User: What chemical problem does this site pose? The target is a DUF7674 domain-containing protein from Micrococcaceae.

Target sequence: MRDLIADHPHLRPSYDEHIKDNDGDLLPHLLIADICRWVVAEQDSQPLQILQLLSWLEVHFAGMSDTKDDVDNAIAVSFIEHLPLLSEPGADVVLLLGPQMKAQYEQFYS

Starting binder: MNVLEFLEDIFIKLKERLSKFEGEKVDIAVGAIDRALYYLDSFKGVKLSEKKLRRVYEDTKISIKRIERLIEKIERASQ

In silico complex, binder last:
Amino acid sequence: MRDLIADHPHLRPSYDEHIKDNDGDLLPHLLIADICRWVVAEQDSQPLQILQLLSWLEVHFAGMSDTKDDVDNAIAVSFIEHLPLLSEPGADVVLLLGPQMKAQYEQFYS
Amino acid sequence: MNVLEFLEDIFIKLKERLSKFEGEKVDIAVGAIDRALYYLDSFKGVKLSEKKLRRVYEDTKISIKRIERLIEKIERASQ
């Protein structure tokens, strides 16, 4: 998570507010949910930052054999499962998902 | 019963609905339930404000709705 903010400084204000609100604790599921809402809202205005962010998420979702990583679980529960349905506004971002995240998203449409 | 326990019970009952089925789609649904239970468990022992607890509740309702949709498809395919 800290490395995500280092590579995406536009998320720094949201990260700092999150840490302050939780007495210095990082709650990955809540932060990733906020990032999901930001991505859906800003996909037309920030296309390069969105692609870089989606690439980071794909690496951390598909990268390790860990089955109970907090970040991996948060990407599934709080990002992928919260994206719009393909029939809903903002669903174009689904077309930009990497292969592991896209496969996961597609599980809920079948 | 507190909100987190209430939500956990919903997922436990959804998992019980799947116990009589088998297959790849069942494995996917069980995996999603287990991830949602992991999510709820991550808040145990954390001091959550009323605002944050409301966020957890609203976000969990999305997960419940997605999982119910998947279970209903499994049930219809078995009819």

Reply: The mostly helical site mixes acidic side chains with histidines, an arginine and nonpolar patches. A binder must cover the greasy parts without stranding charges away from water or a partner. All structures and outcomes here are computed, not measured.

User: What does Ile62Phe do, in the binder's third helix?

Reply: It outperforms the starting design in silico and becomes the incumbent. Both side chains rest on target His82, but a flat, nonpolar ring probably fits the imidazole better. Nearby, binder Arg66 trades a backbone hydrogen bond to target Leu83 for a salt bridge with target Glu88.

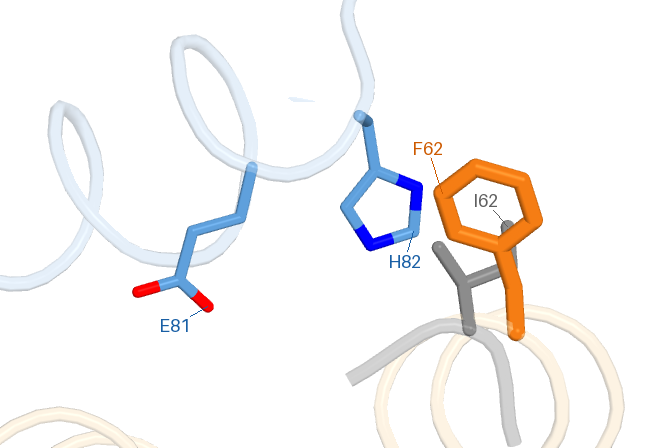
Ile62Phe beside target Glu81 and His82, with the old side chain gray, the new one orange and target residues blue. Throughout, dashed lines are the polar contacts of just the one model drawn; the text counts only contacts that most of the models share.

User: And Arg35Met, in the second helix?

Reply: The mutant underperforms badly in silico, with no reliable binding mode. Arginine makes a backbone hydrogen bond with target Asn73, lies against target Ala76 and Val77, and pairs with target Glu81. Methionine is long but uncharged, so losing that salt bridge is a plausible cause.

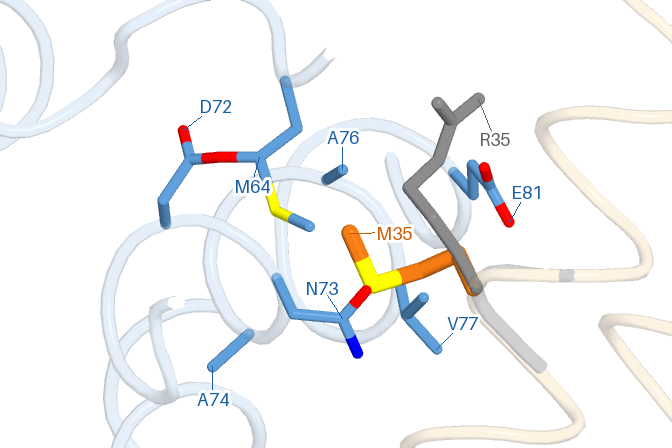
Arg35Met, laid onto the earlier pose, near target Asn73, Val77 and Glu81.

User: What about Ser49Thr, in the loop between those helices?

Reply: It ties in silico, and the incumbent stays. Serine has no lasting target contact, and threonine only grazes target Asp21.

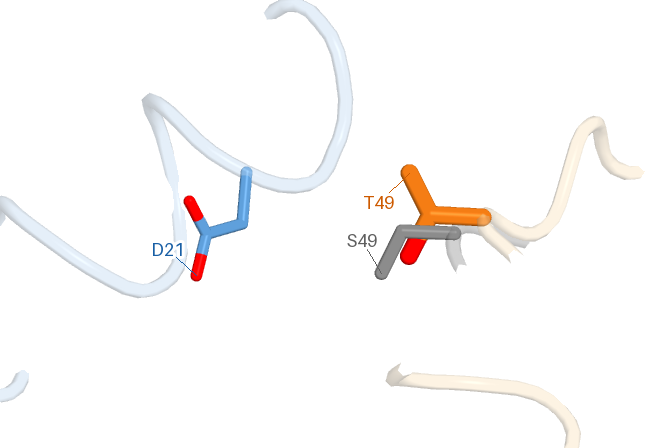
Ser49Thr beside target Asp21.

User: Suppose Tyr39Lys, Ser49Thr and Val56Ile come together?

Reply: This mutant outperforms the incumbent in silico, and all three carry forward. Lys39, in the second helix, lies against target His29 and Val77 as tyrosine did. Thr49 has no persistent partner, and Ile56, in the third helix, brushes target Leu30 as valine did. These contacts don't explain the gain, and no single mutation can be credited.

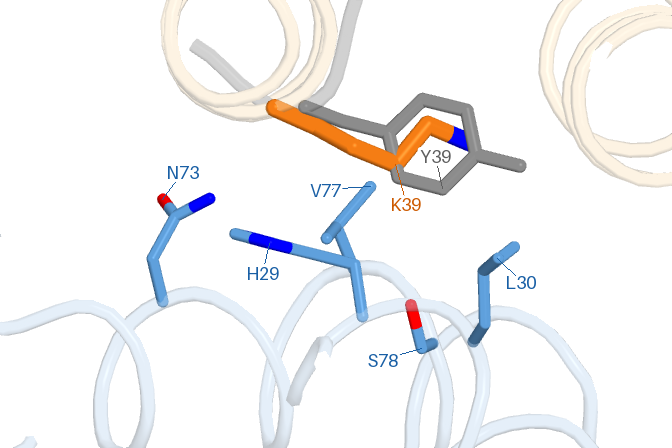
Tyr39Lys near target His29 and Val77.

User: How does Phe62Tyr fare?

Reply: It underperforms in silico. The ring stays on target His82, and the hydroxyl adds a hydrogen bond to the backbone of target Leu83. That bond may not repay the cost of taking the hydroxyl out of water.

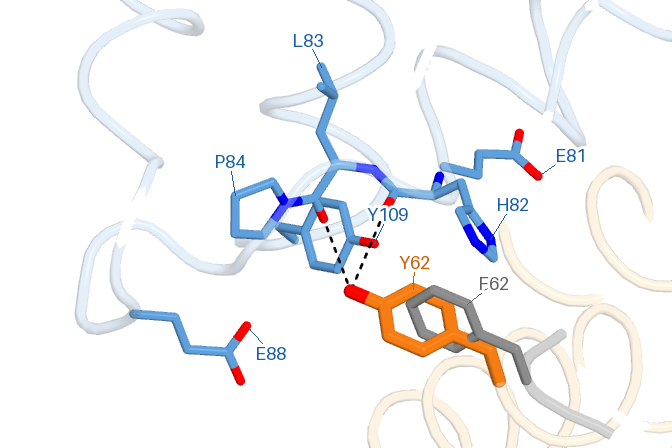
Phe62Tyr near target His82 and Leu83.

User: And Arg35His?

Reply: In silico it underperforms by a wide margin. Histidine touches target Ala74 and Val77 and hydrogen-bonds to target Ser78, but gives up target Asn73 and Glu81. Binder Lys39 takes over Glu81, while binder Tyr38 loses target Asp70 and Asn73. A shorter, mostly neutral side chain apparently cannot hold this arrangement together.

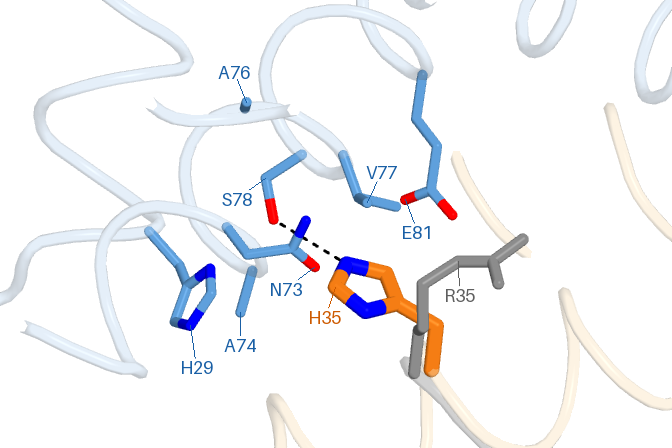
Arg35His among target Asn73, Ala74, Val77, Ser78 and Glu81.

User: What happens with Lys52Ala, early in the third helix?

Reply: It outperforms the incumbent in silico and replaces it. Lysine leans on target Asn22, whereas alanine only skims that residue and target Leu30. Binder Thr49 now hydrogen-bonds to the backbone of target Asp21 and meets target Asn22 and Asp23. Removing bulk may let the loop settle, although binder Val46 loses target Leu27 and binder Arg55 loses a backbone hydrogen bond.

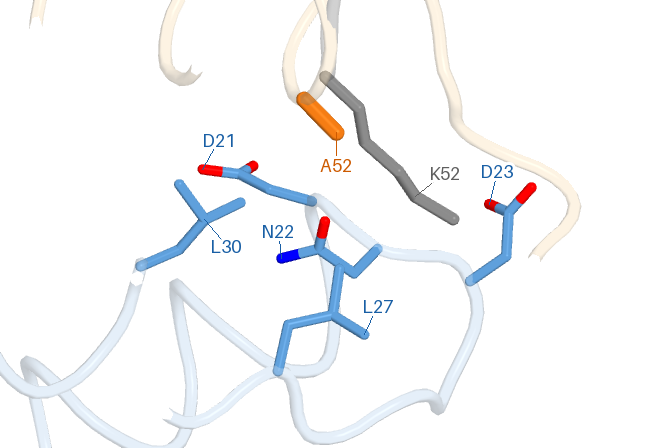
Lys52Ala near target Asp21, Asn22, Asp23 and Leu30.

User: What about Asp59Tyr, further along that helix?

Reply: The mutant underperforms heavily in silico. Aspartate forms a salt bridge with target Arg37 and touches target His82. Tyrosine spreads over target Leu30, Ala33 and His82 and hydrogen-bonds to target Asp34 and Arg37, but supplies no countercharge. Its bulk may also shift the binder, whose Arg35 loses target Asn73.

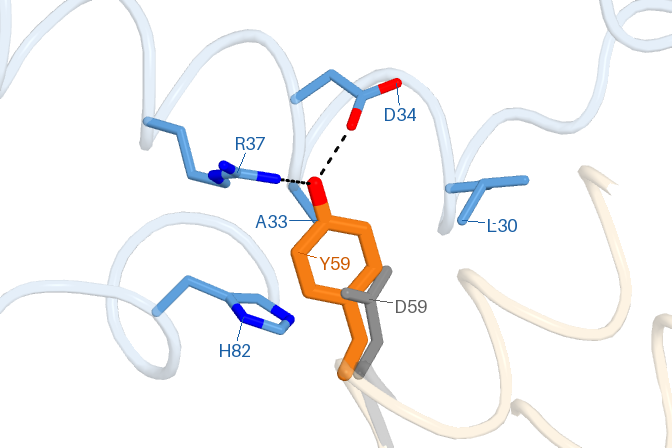
Asp59Tyr among target Leu30, Ala33, Asp34, Arg37 and His82.

User: And Arg55Leu, one turn earlier?

Reply: It draws level in silico, so arginine stays. Arginine contacts target Leu30 and pairs with target Asp34, but sits near the positive target Arg37. Leucine only brushes Leu30 and Arg37, so lost attraction and relieved repulsion may cancel. Binder Lys51 also gains a salt bridge with target Glu17.

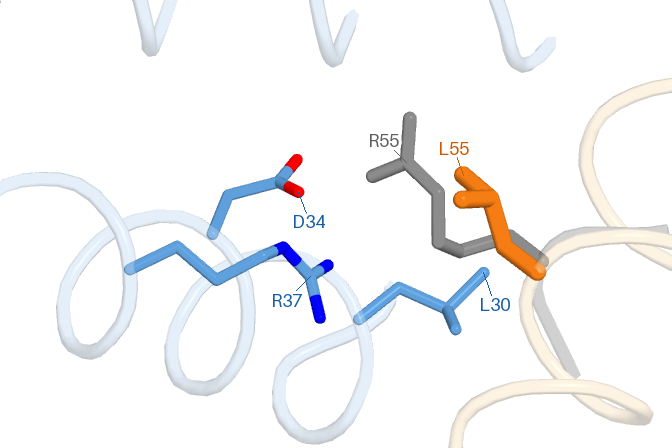
Arg55Leu near target Leu30, Asp34 and Arg37.

User: How does Arg35Gln compare?

Reply: It underperforms sharply in silico. Glutamine touches target Met64 and Val77 and hydrogen-bonds to the backbone of target Ala74, leaving target Asn73 and Glu81. Binder Lys39 again picks up Glu81, and binder Tyr38 loses its hold on target His29, Asp70 and Asn73. A neutral amide seems no substitute for arginine's charge.

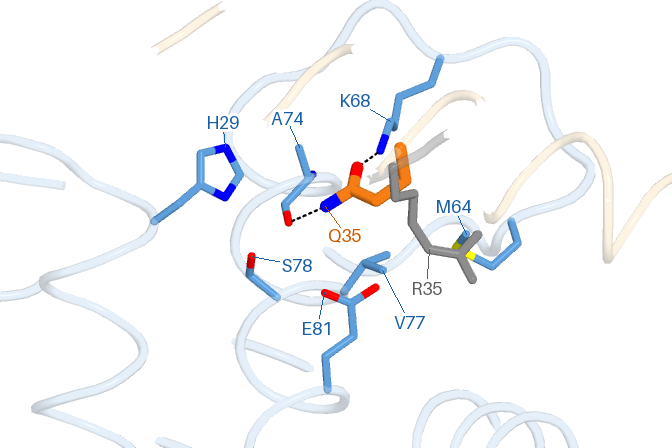
Arg35Gln near target Met64, Ala74, Val77 and Glu81.

User: And Arg35Asn?

Reply: This mutant underperforms severely in silico and has no dependable pose. Asparagine likely lacks both the reach and the charge to span target Asn73, Val77 and Glu81 as arginine does.

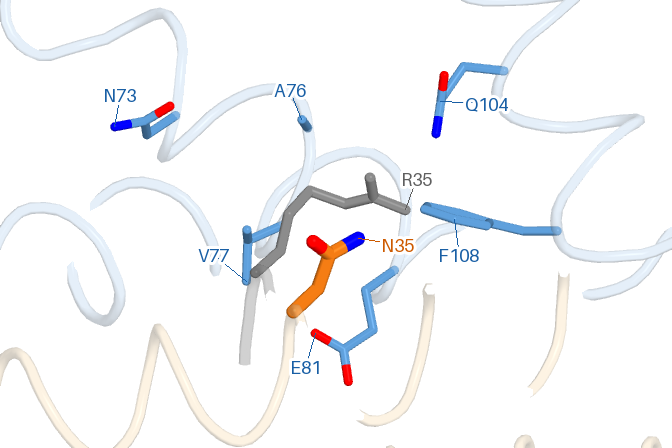
Arg35Asn near target Asn73, Val77 and Glu81.

User: What does Ile56Lys do?

Reply: In silico it underperforms greatly, leaving the complex uncertain. The incumbent's isoleucine sits against target Leu30, and a charge is probably unwelcome on that nonpolar patch.

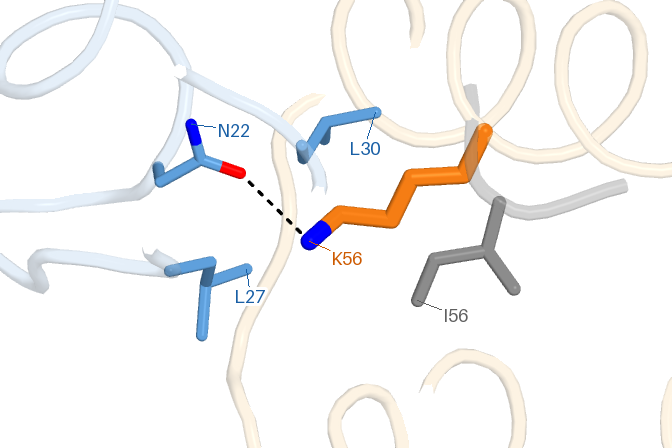
Ile56Lys near target Asn22, Leu27 and Leu30.

User: What about Lys39Pro, Ala52Glu and Leu70Ala together?

Reply: They underperform by far in silico, and the binder docks differently. Lys39 loses target His29 and Val77, position 52 loses its light touch on target Asn22 and Leu30, and position 70, late in the third helix, loses target Phe108. Proline may distort the second helix, but the blame cannot be apportioned.

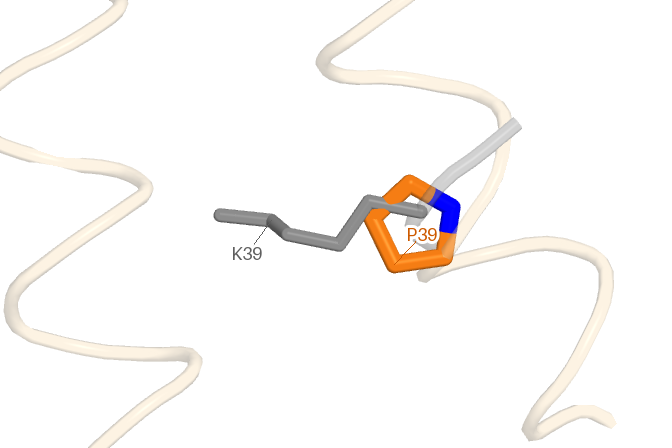
Lys39Pro, with the old binder laid onto the new pose and no target residue close enough to draw.

User: And Phe62Ile, restoring the starting residue?

Reply: It underperforms steeply in silico. Isoleucine still meets target His82, but binder Arg35, Tyr38 and Lys39 lose close contact with target Asn73, His29 and Val77, respectively. The ring may therefore help seat the whole binder.

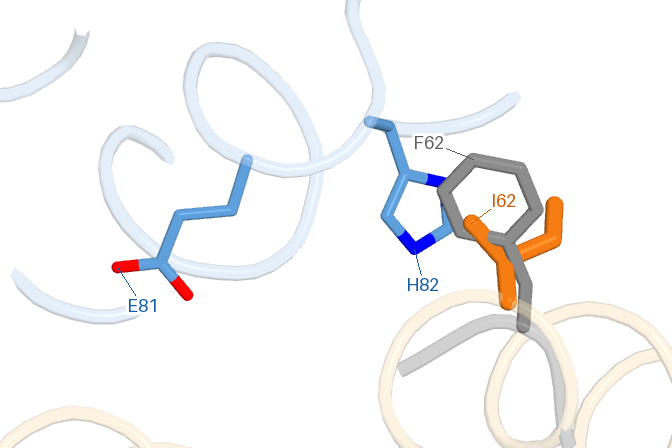
Phe62Ile beside target Glu81 and His82.

User: How do Ala32Ile, Lys39Leu and Phe62Asp fare together?

Reply: The mutant underperforms drastically in silico, with no trustworthy pose. Isoleucine adds bulk where the second helix meets target Phe108, leucine removes a charge beside target His29 and Val77, and aspartate replaces the ring on target His82. Any of these could contribute.

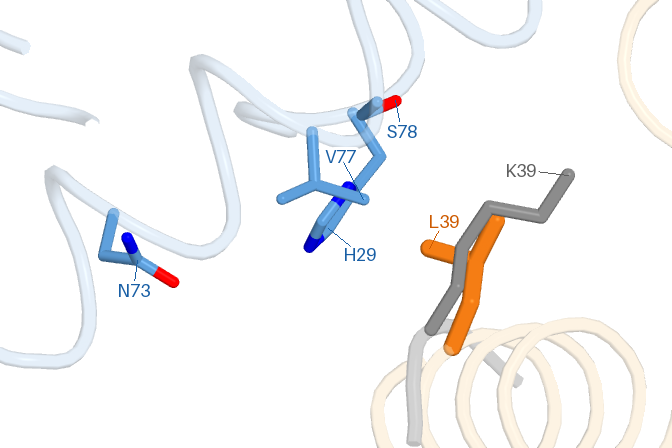
Lys39Leu near target His29 and Val77.

User: What about Arg66Lys, in the third helix?

Reply: It underperforms in silico. Both residues touch target Phe108 and hydrogen-bond to target Tyr109 and the backbone of target Leu83. Lysine adds a backbone bond to target Glu81 but loses target Leu85 and the salt bridge with target Glu88. Arginine's broader tip probably bridges these partners better.

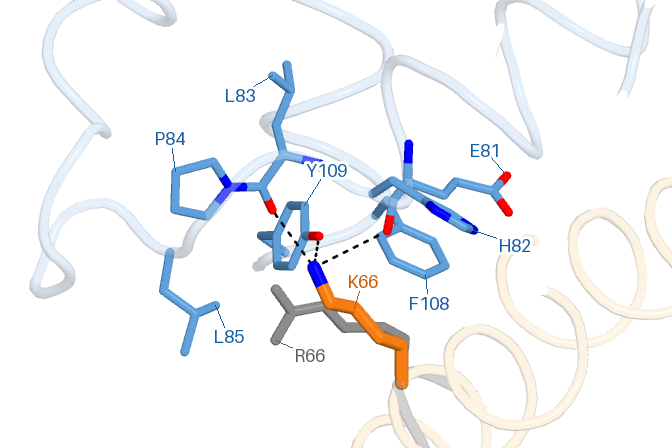
Arg66Lys near target Glu81, Leu83, Leu85, Phe108 and Tyr109.

User: And Ala36Lys, Phe43Ile and Ala52Leu together?

Reply: In silico they underperform by a long way, and no clear pose emerges. In the incumbent's second helix, Ala36 grazes target Val77 and Phe43 covers target Leu27 and Leu30, while Ala52 in the third skims target Asn22 and Leu30. Crowding at the alanines or loss of the ring could be responsible, but neither is isolated.

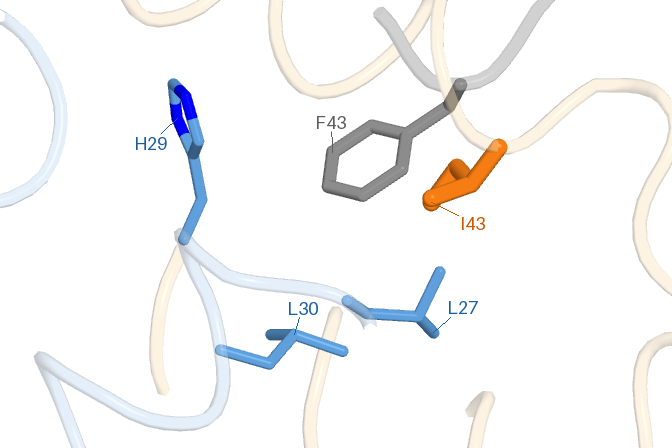
Phe43Ile near target Leu27, His29 and Leu30.

User: Which design is best overall?

Reply: The one carrying Tyr39Lys, Ser49Thr, Lys52Ala, Val56Ile and Ile62Phe. It far outperforms the start in silico, with a confidently predicted interface.

Final binder: MNVLEFLEDIFIKLKERLSKFEGEKVDIAVGAIDRALYKLDSFKGVKLTEKALRRIYEDTKFSIKRIERLIEKIERASQ

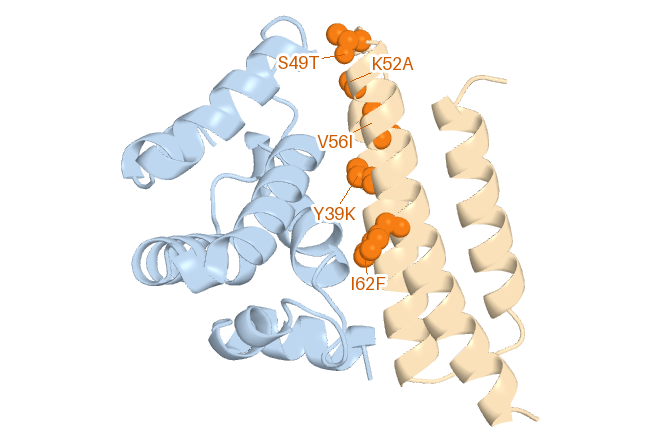
The final complex, with the target pale blue, the binder pale orange and side chains that differ from the start as orange spheres.

User: So what does this target want from a binder?

Reply: The predictions favor arginine at binder position 35, spanning target Asn73, Val77 and Glu81, and at 66, reaching target Glu88 and Tyr109. They favor aspartate at 59 opposite target Arg37, phenylalanine at 62 on target His82, and a nonpolar side chain at 56 against target Leu30. Alanine at 52 is preferred to lysine, while 55 accepts arginine or leucine.

Binder Tyr38 and Lys39 beside target His29, Phe43 over target Leu27 and Leu30, and Ala32 and Leu70 on target Phe108 complete the modelled core, though their individual contributions are untested.

The predictions argue against neutral replacements at 35, lysine at 56 or 66, tyrosine at 59, and tyrosine or isoleucine at 62. Extra contacts alone do not assure stronger predicted binding, especially when they displace a well-placed charge pair.